# Side-chain swaps in an antibody against a DUF2513 protein

The target was a DUF2513 domain-containing protein from Nitrososphaerota.

Target sequence: MVLPLKNIIYEKINNAKHTTDKDLLKILIKEKIDVSQKDINKVLLHLEIMNLISVRWDGKDKKRIEISNKEHEKSNAMW

Starting antibody Fv, with the heavy chain (HC) and light chain (LC) each numbered sequentially: VH: QVQLVQSGAEVKKPGASVKVSCKAFGYTFTDRLIHWVRQAPGQGLEWVGWIYPKRNAANYAQKFQGRVTMTRDTSISTAYMELSRLRSDDTAVYYCARFNVYGYYLDIWGQGTMVTVSS VL: DIQMTQSPSSVSASVGDRVTIACRASESIGINLNWYQQRPGKAPQLLIYAASTLHSGVPSRFSGSGSGTDFTLTINSLQPEDFATYYCQQLEFLSSTFGGGTKLEIK

Backbone model:
Amino acid sequence: MVLPLKNIIYEKINNAKHTTDKDLLKILIKEKIDVSQKDINKVLLHLEIMNLISVRWDGKDKKRIEISNKEHEKSNAMW
Amino acid sequence: QVQLVQSGAEVKKPGASVKVSCKAFGYTFTDRLIHWVRQAPGQGLEWVGWIYPKRNAANYAQKFQGRVTMTRDTSISTAYMELSRLRSDDTAVYYCARFNVYGYYLDIWGQGTMVTVSS
Amino acid sequence: DIQMTQSPSSVSASVGDRVTIACRASESIGINLNWYQQRPGKAPQLLIYAASTLHSGVPSRFSGSGSGTDFTLTINSLQPEDFATYYCQQLEFLSSTFGGGTKLEIK
């Protein structure tokens, strides 16, 4: 049973508190997880829509990411 | 109050395209997904896809891949669904609906737009 | 795609009756199942989400149960306003599927 990519990425963000999409790619490649930047960006979009993370775009090519406050507790019942 | 108001009925010939609009009122348009659902006369509900207005990102049901395009104009809080290469079995009422992320349901529905495709 | 099978396709009942409507998923969906009511000529309205949670303002005569693949909607004392079509919906982030609907008609 492999954890879904979104759960893996969420836990990395939660542990770091603040990170970037580029740093997430580096971490996941280091852990030998088969993933592209495109895959990560789809997951980040999903997590943003779910209000689990906040994403701030820093120019065209970098996303700054942090855990969102509070609202994710109700959504977690549906994970 | 929170509501979604859709464009009026359309009559189209086979092979044409239609673009239905859905204007949002009473909430921050960019914060929530808009889903599109259709219903052929006398038939059940069929999911078409969703758009995330903040990022202009969309996801479509496999049946509609290649024929549907969902867009939006954030300056007027309006979502669009365009369906191309219409055929008679695309005749349906098309609804837009707002996604509630906390309960995973569609909480506010537009009034529906009848699209009729006939020769 | 996940298939949602609703049964029966129609049911005739009288005011005061207890009606049960079934919905079955082709694979486990946990509790990610919603129920909607649709009156003729109107958009659907949410009744129940997360299989068993009543949406705000929904009368307590409505209840939902189930998890995994088998789900039910129950109306315990049918009222005149309950004659409508009912849809189950599986809704996940990337996809959604509706059941075929159950038309509830007055006997």

Every structure and outcome here reflects a computer prediction, not a lab measurement.

## HC Val101→Pro

In the starting design, HC Val101 sat in the CDR-H3 loop and rested against the target's Met50. The predicted effect of swapping it for proline was favorable for binding, and this variant became the current lead.

Proline kept Met50 and also reached the target's Asn51. The pose shifted, bringing HC Tyr102 against target Lys70 and taking LC Phe93 off target Ile49. The extra contact with Asn51 may have helped, though its effect was hard to separate from the wider rearrangement.

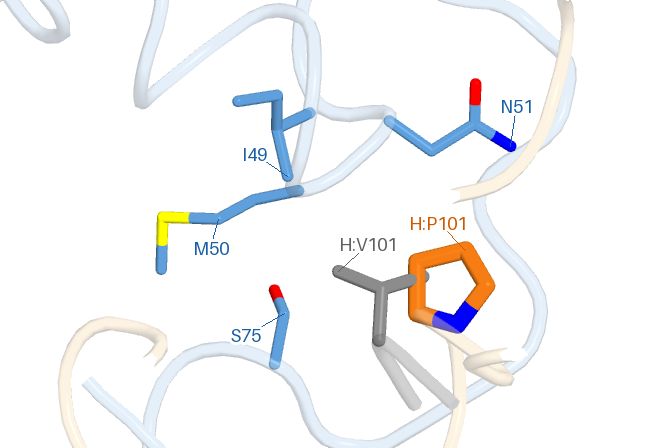
HC Val101→Pro, with the old side chain in gray, the new one in orange, and target residues Ile49, Met50, Asn51 and Ser75 in blue. These views use one predicted model apiece and draw its polar contacts as dashes; the discussion ignores those that don't recur across predictions.

## LC Ile31→Tyr

LC Ile31, in CDR-L1, only grazed the target's Ala77. Predicted affinity for the tyrosine variant stayed about the same, so the current lead kept isoleucine.

The larger ring did settle against Ala77. Alanine offers just a methyl group to pack against, however, and covering it was probably worth little.

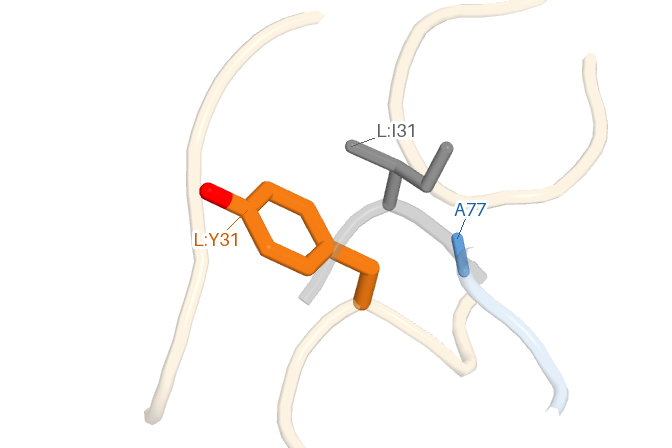
LC Ile31→Tyr beside target Ala77.

## HC Leu33→Val

HC Leu33, in CDR-H1, leaned on Ile49 in a target helix. With valine in its place, the binding outlook was likely positive, and the swap was carried forward.

Valine still touched Ile49 despite being one carbon smaller. Two contacts also appeared elsewhere: HC Ala57 met target Leu45, and HC Phe99 met target Met50. A shorter side chain may have let the surrounding loops close in on the helix's hydrophobic face.

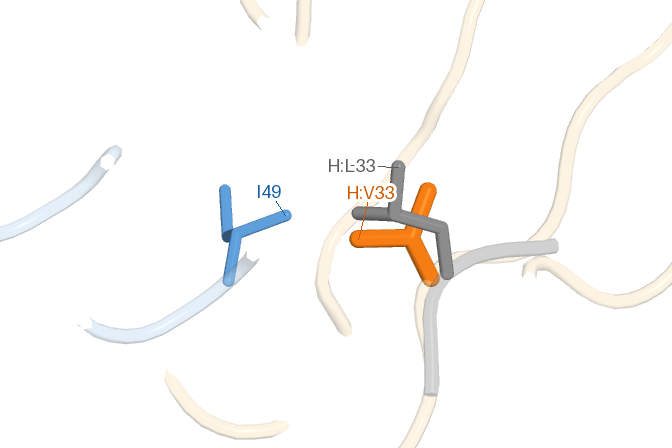
HC Leu33→Val beside target Ile49.

## HC Tyr104→Asn

In the current lead, HC Tyr104 of CDR-H3 made a hydrogen bond to the backbone of target Met50 and lay against both Met50 and His72. In the modelled complex, the asparagine variant bound more favorably, and it took over as the current lead.

Asparagine only brushed the target's Met50 and Ala77. Other contacts disappeared too: HC Arg55 with target Trp57, LC Phe93 with target Lys6, and a backbone hydrogen bond between HC Tyr102 and target Glu73. These losses did not explain the gain, although the bulky tyrosine may have been awkward to accommodate.

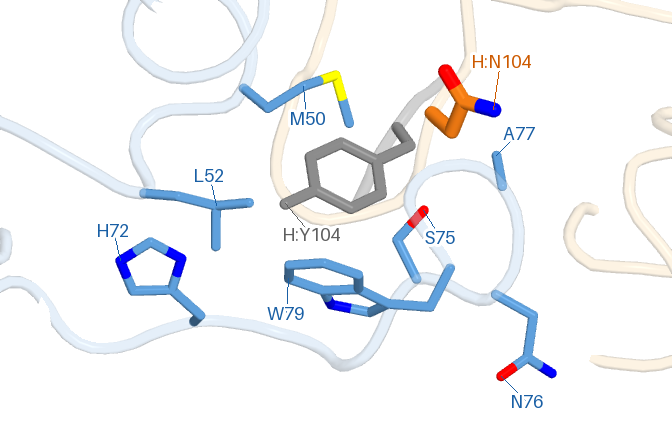
HC Tyr104→Asn among target residues including Met50, His72 and Ala77.

## HC Trp50→Val

HC Trp50, in CDR-H2, pressed its broad ring against the target's Ile49. Swapping it for valine was predicted to be a major setback, and tryptophan stayed.

Valine made no lasting contact with the target, and the pose shifted. Both residues are hydrophobic, but valine was probably too short to replace the surface that the ring had offered Ile49.

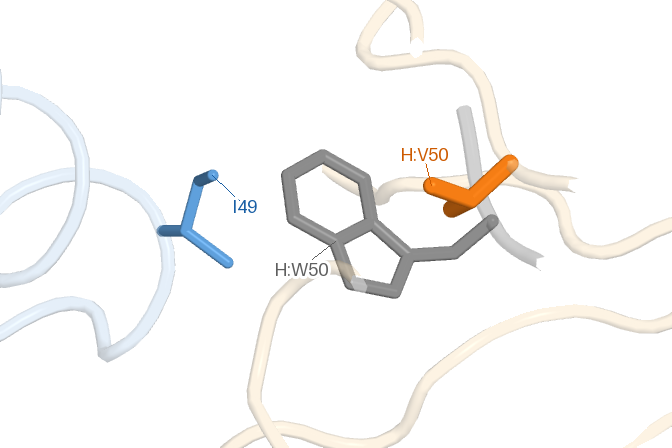
HC Trp50→Val beside target Ile49.

## HC Tyr52→His

HC Tyr52, also in CDR-H2, lay across the target's Leu45, Glu48 and Ile49. Computationally, the antibody carrying histidine here bound far less favorably than the current lead, and the swap was dropped.

The prediction could not place this variant reliably on the target, so there were no new contacts to interpret. Histidine is smaller and more polar than tyrosine, which plausibly made it a poor cover for Leu45 and Ile49.

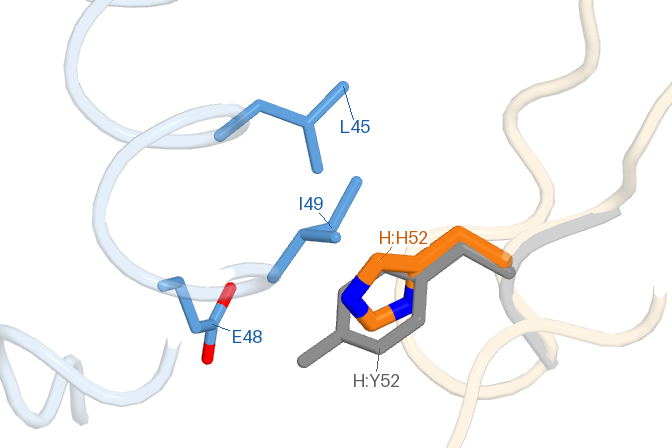
HC Tyr52→His, overlaid on the current lead's pose, with target Leu45, Glu48 and Ile49.

## HC Phe99→Ile

HC Phe99, in CDR-H3, touched both Ile49 and Met50 on the target. The computed effect of isoleucine here was strongly unfavorable for binding, so the current lead was unchanged.

Isoleucine held no consistent contact with the target. As at HC position 50, a branched aliphatic side chain seemed to lack the reach and flat face of an aromatic ring.

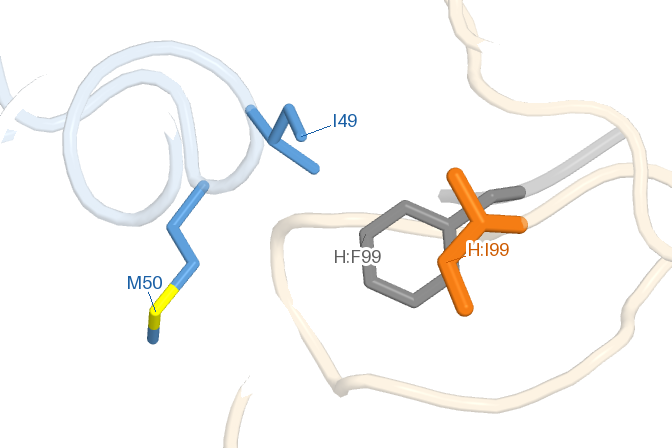
HC Phe99→Ile with target Ile49 and Met50.

## HC Tyr52→Phe

This swap removed only the hydroxyl from HC Tyr52, the residue spanning target Leu45, Glu48 and Ile49. Predicted affinity held roughly level, and tyrosine was retained.

Phenylalanine preserved all three contacts. HC Lys54 also gained a salt bridge with target Glu48, and LC Phe93 reached target Lys42, without a clear net benefit. Alongside the histidine result, this suggested that the hydrophobic six-membered ring mattered and the hydroxyl was dispensable.

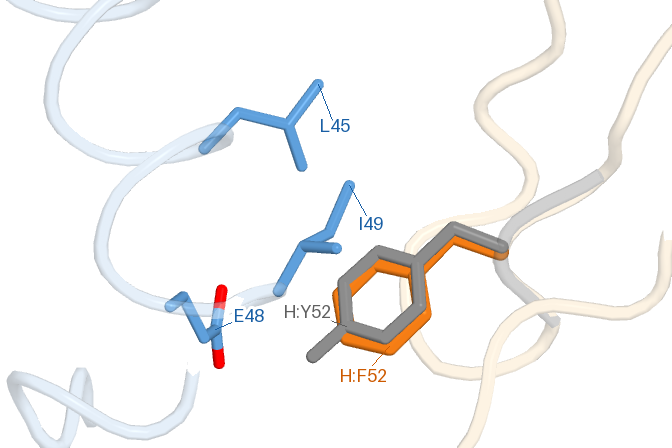
HC Tyr52→Phe with target Leu45, Glu48 and Ile49.

## LC Leu94→Glu

LC Leu94, in CDR-L3, had no stable partner on the target. With glutamate there, the predicted binding outlook was positive, and the variant became the current lead.

Glutamate formed a salt bridge with the target's Lys42. LC Phe93 also settled against that lysine, and LC Asn32 gained a hydrogen bond to the backbone of target Met78. The likely benefit came from replacing an idle hydrophobic side chain with a negative charge within reach of a positive one.

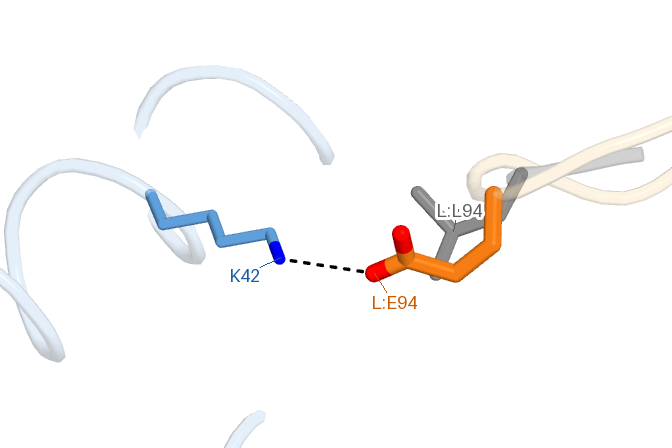
LC Leu94→Glu beside target Lys42.

## HC Pro101→Val

HC Pro101 contacted the target's Met50 and Asn51, and this swap restored the starting valine. In the modelled complex, the variant bound less favorably than the current lead, so proline remained.

Valine touched only Met50. HC Tyr102 stopped packing against target Asn51, and LC Asn32 lost both its hydrogen bond and its packing with target Met78. Valine had now trailed proline in two backgrounds, each time without a contact to Asn51, which pointed to that residue as a useful partner.

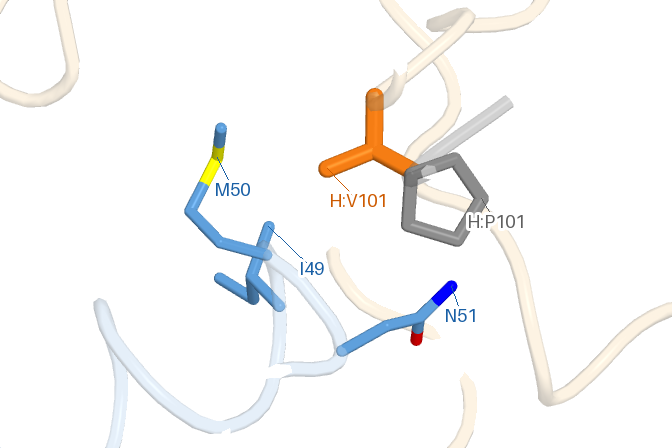
HC Pro101→Val with target Ile49, Met50 and Asn51.

## HC Val33→Ile

HC Val33 sat against the target's Ile49, and isoleucine lengthened it by one carbon. The swap was a predicted setback and was not kept.

The contact with Ile49 survived, but HC Ala57 came away from target Leu45. That contact had also been missing with leucine at HC position 33, so both larger side chains may have propped the neighboring loop off the helix.

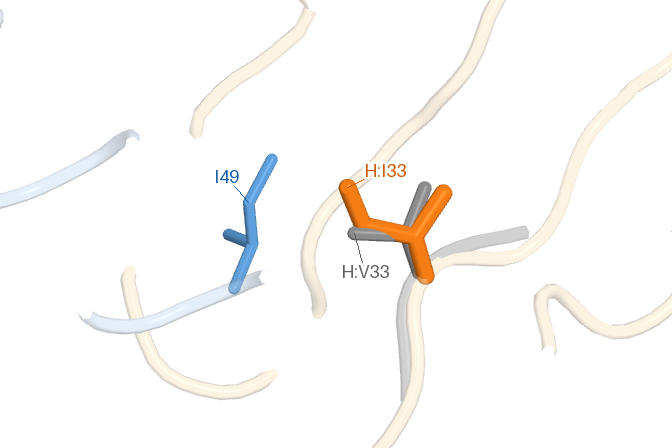
HC Val33→Ile beside target Ile49.

## HC Pro101→Ser

Here a small polar serine replaced HC Pro101, which lay against target Met50 and Asn51. Computationally, this antibody bound comparably to the current lead, which kept its proline.

Serine stayed against Met50 and made its own hydrogen bond to Asn51, while HC Tyr102 lost its hydrogen bond to that residue. Proline's rigid ring therefore appeared not to be essential. What proline and serine shared, and valine lacked, was direct contact with Asn51.

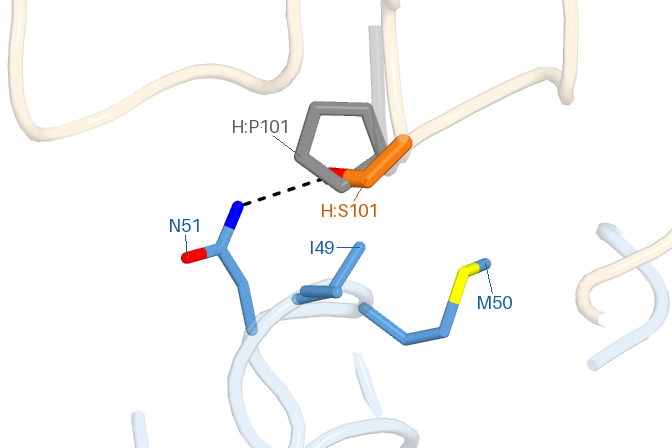
HC Pro101→Ser with target Ile49, Met50 and Asn51.

## LC Ile31→Phe

By this stage, LC Ile31 rested on the target's Met78. Predicted affinity for the phenylalanine variant was essentially unchanged, and isoleucine stayed.

Phenylalanine found no steady partner, yet giving up the Met78 contact had no evident cost. Together with the earlier tyrosine variant, this suggested a tolerant position that contributed little.

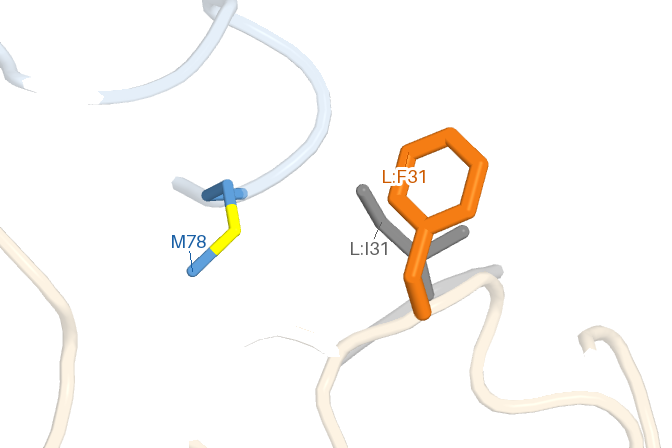
LC Ile31→Phe beside target Met78.

## HC Tyr52→Phe alongside LC Glu94

HC Tyr52 still covered target Leu45, Glu48 and Ile49 when phenylalanine was tried again, now with LC Glu94 present. The binding outlook was likely neutral, and the current lead did not change.

The ring again kept all three contacts, reinforcing the inference that the hydroxyl added little.

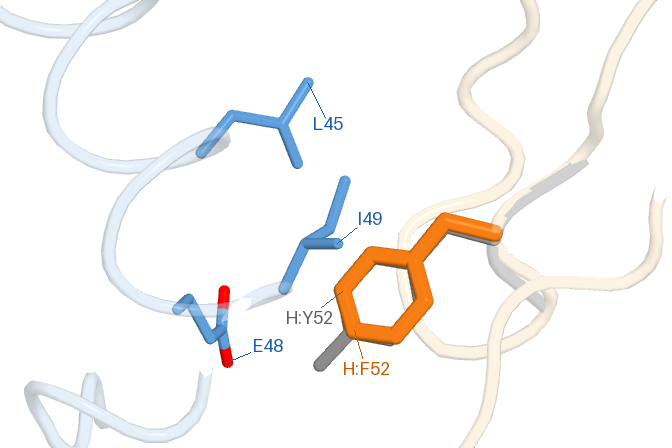
HC Tyr52→Phe shown with target Leu45, Glu48 and Ile49.

## LC Asn32→His

LC Asn32, in CDR-L1, nestled against the target's Met78 and hydrogen-bonded to its backbone. In the modelled complex, the histidine variant bound less favorably than the current lead, and it was set aside.

Histidine moved both interactions to target Ala77. LC Glu92 gained a salt bridge with target Lys6, while LC Phe93 lost contact with target Lys42. The compact amide probably fitted this target loop better than the ring did, and the new salt bridge apparently could not make up the difference.

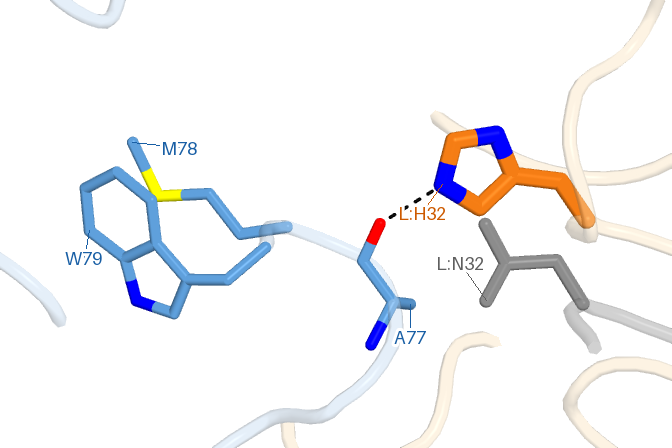
LC Asn32→His with target Ala77, Met78 and Trp79.

## HC Leu33→Val, Val101→Pro and Tyr104→Asn with LC Leu94→Glu

The best design overall carried these four swaps. It was predicted to bind far better than the start, and its interface was modelled with confidence.

Final sequence: VH: QVQLVQSGAEVKKPGASVKVSCKAFGYTFTDRVIHWVRQAPGQGLEWVGWIYPKRNAANYAQKFQGRVTMTRDTSISTAYMELSRLRSDDTAVYYCARFNPYGNYLDIWGQGTMVTVSS VL: DIQMTQSPSSVSASVGDRVTIACRASESIGINLNWYQQRPGKAPQLLIYAASTLHSGVPSRFSGSGSGTDFTLTINSLQPEDFATYYCQQLEFESSTFGGGTKLEIK

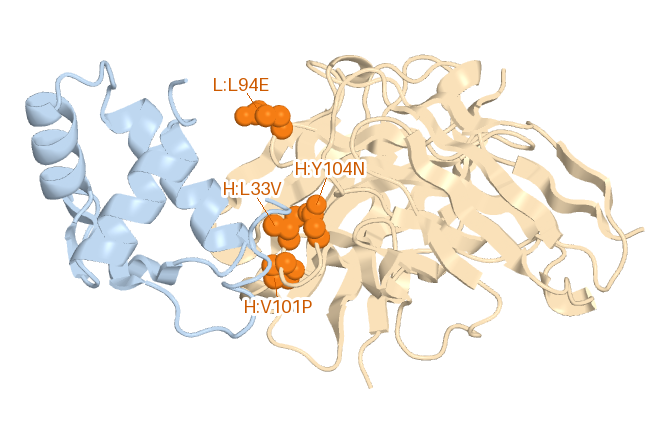
The whole final complex, with the target in pale blue, the antibody in pale orange, and the side chains that differ from the start as orange spheres.

## What this target wants from a binder

Above all, the predictions favored aromatic cover for the target's helical patch of Leu45, Ile49 and Met50. That meant tryptophan at HC 50, tyrosine or phenylalanine at HC 52, and phenylalanine at HC 99, with a compact valine at HC 33. Beside them, HC Arg55 formed a salt bridge with target Glu48 and a hydrogen bond to the backbone of target Val55, though no swap tested its importance.

Around that core, the predictions favored proline or serine at HC 101 to engage target Asn51, and asparagine over tyrosine at HC 104. They also favored glutamate at LC 94 opposite target Lys42, and asparagine at LC 32 against target Met78. LC 31 accepted isoleucine, tyrosine or phenylalanine about equally.

The swaps to avoid most were valine at HC 50, histidine at HC 52 and isoleucine at HC 99, all of which shrank the aromatic core. Milder predicted penalties came with leucine or isoleucine at HC 33, valine at HC 101 and histidine at LC 32.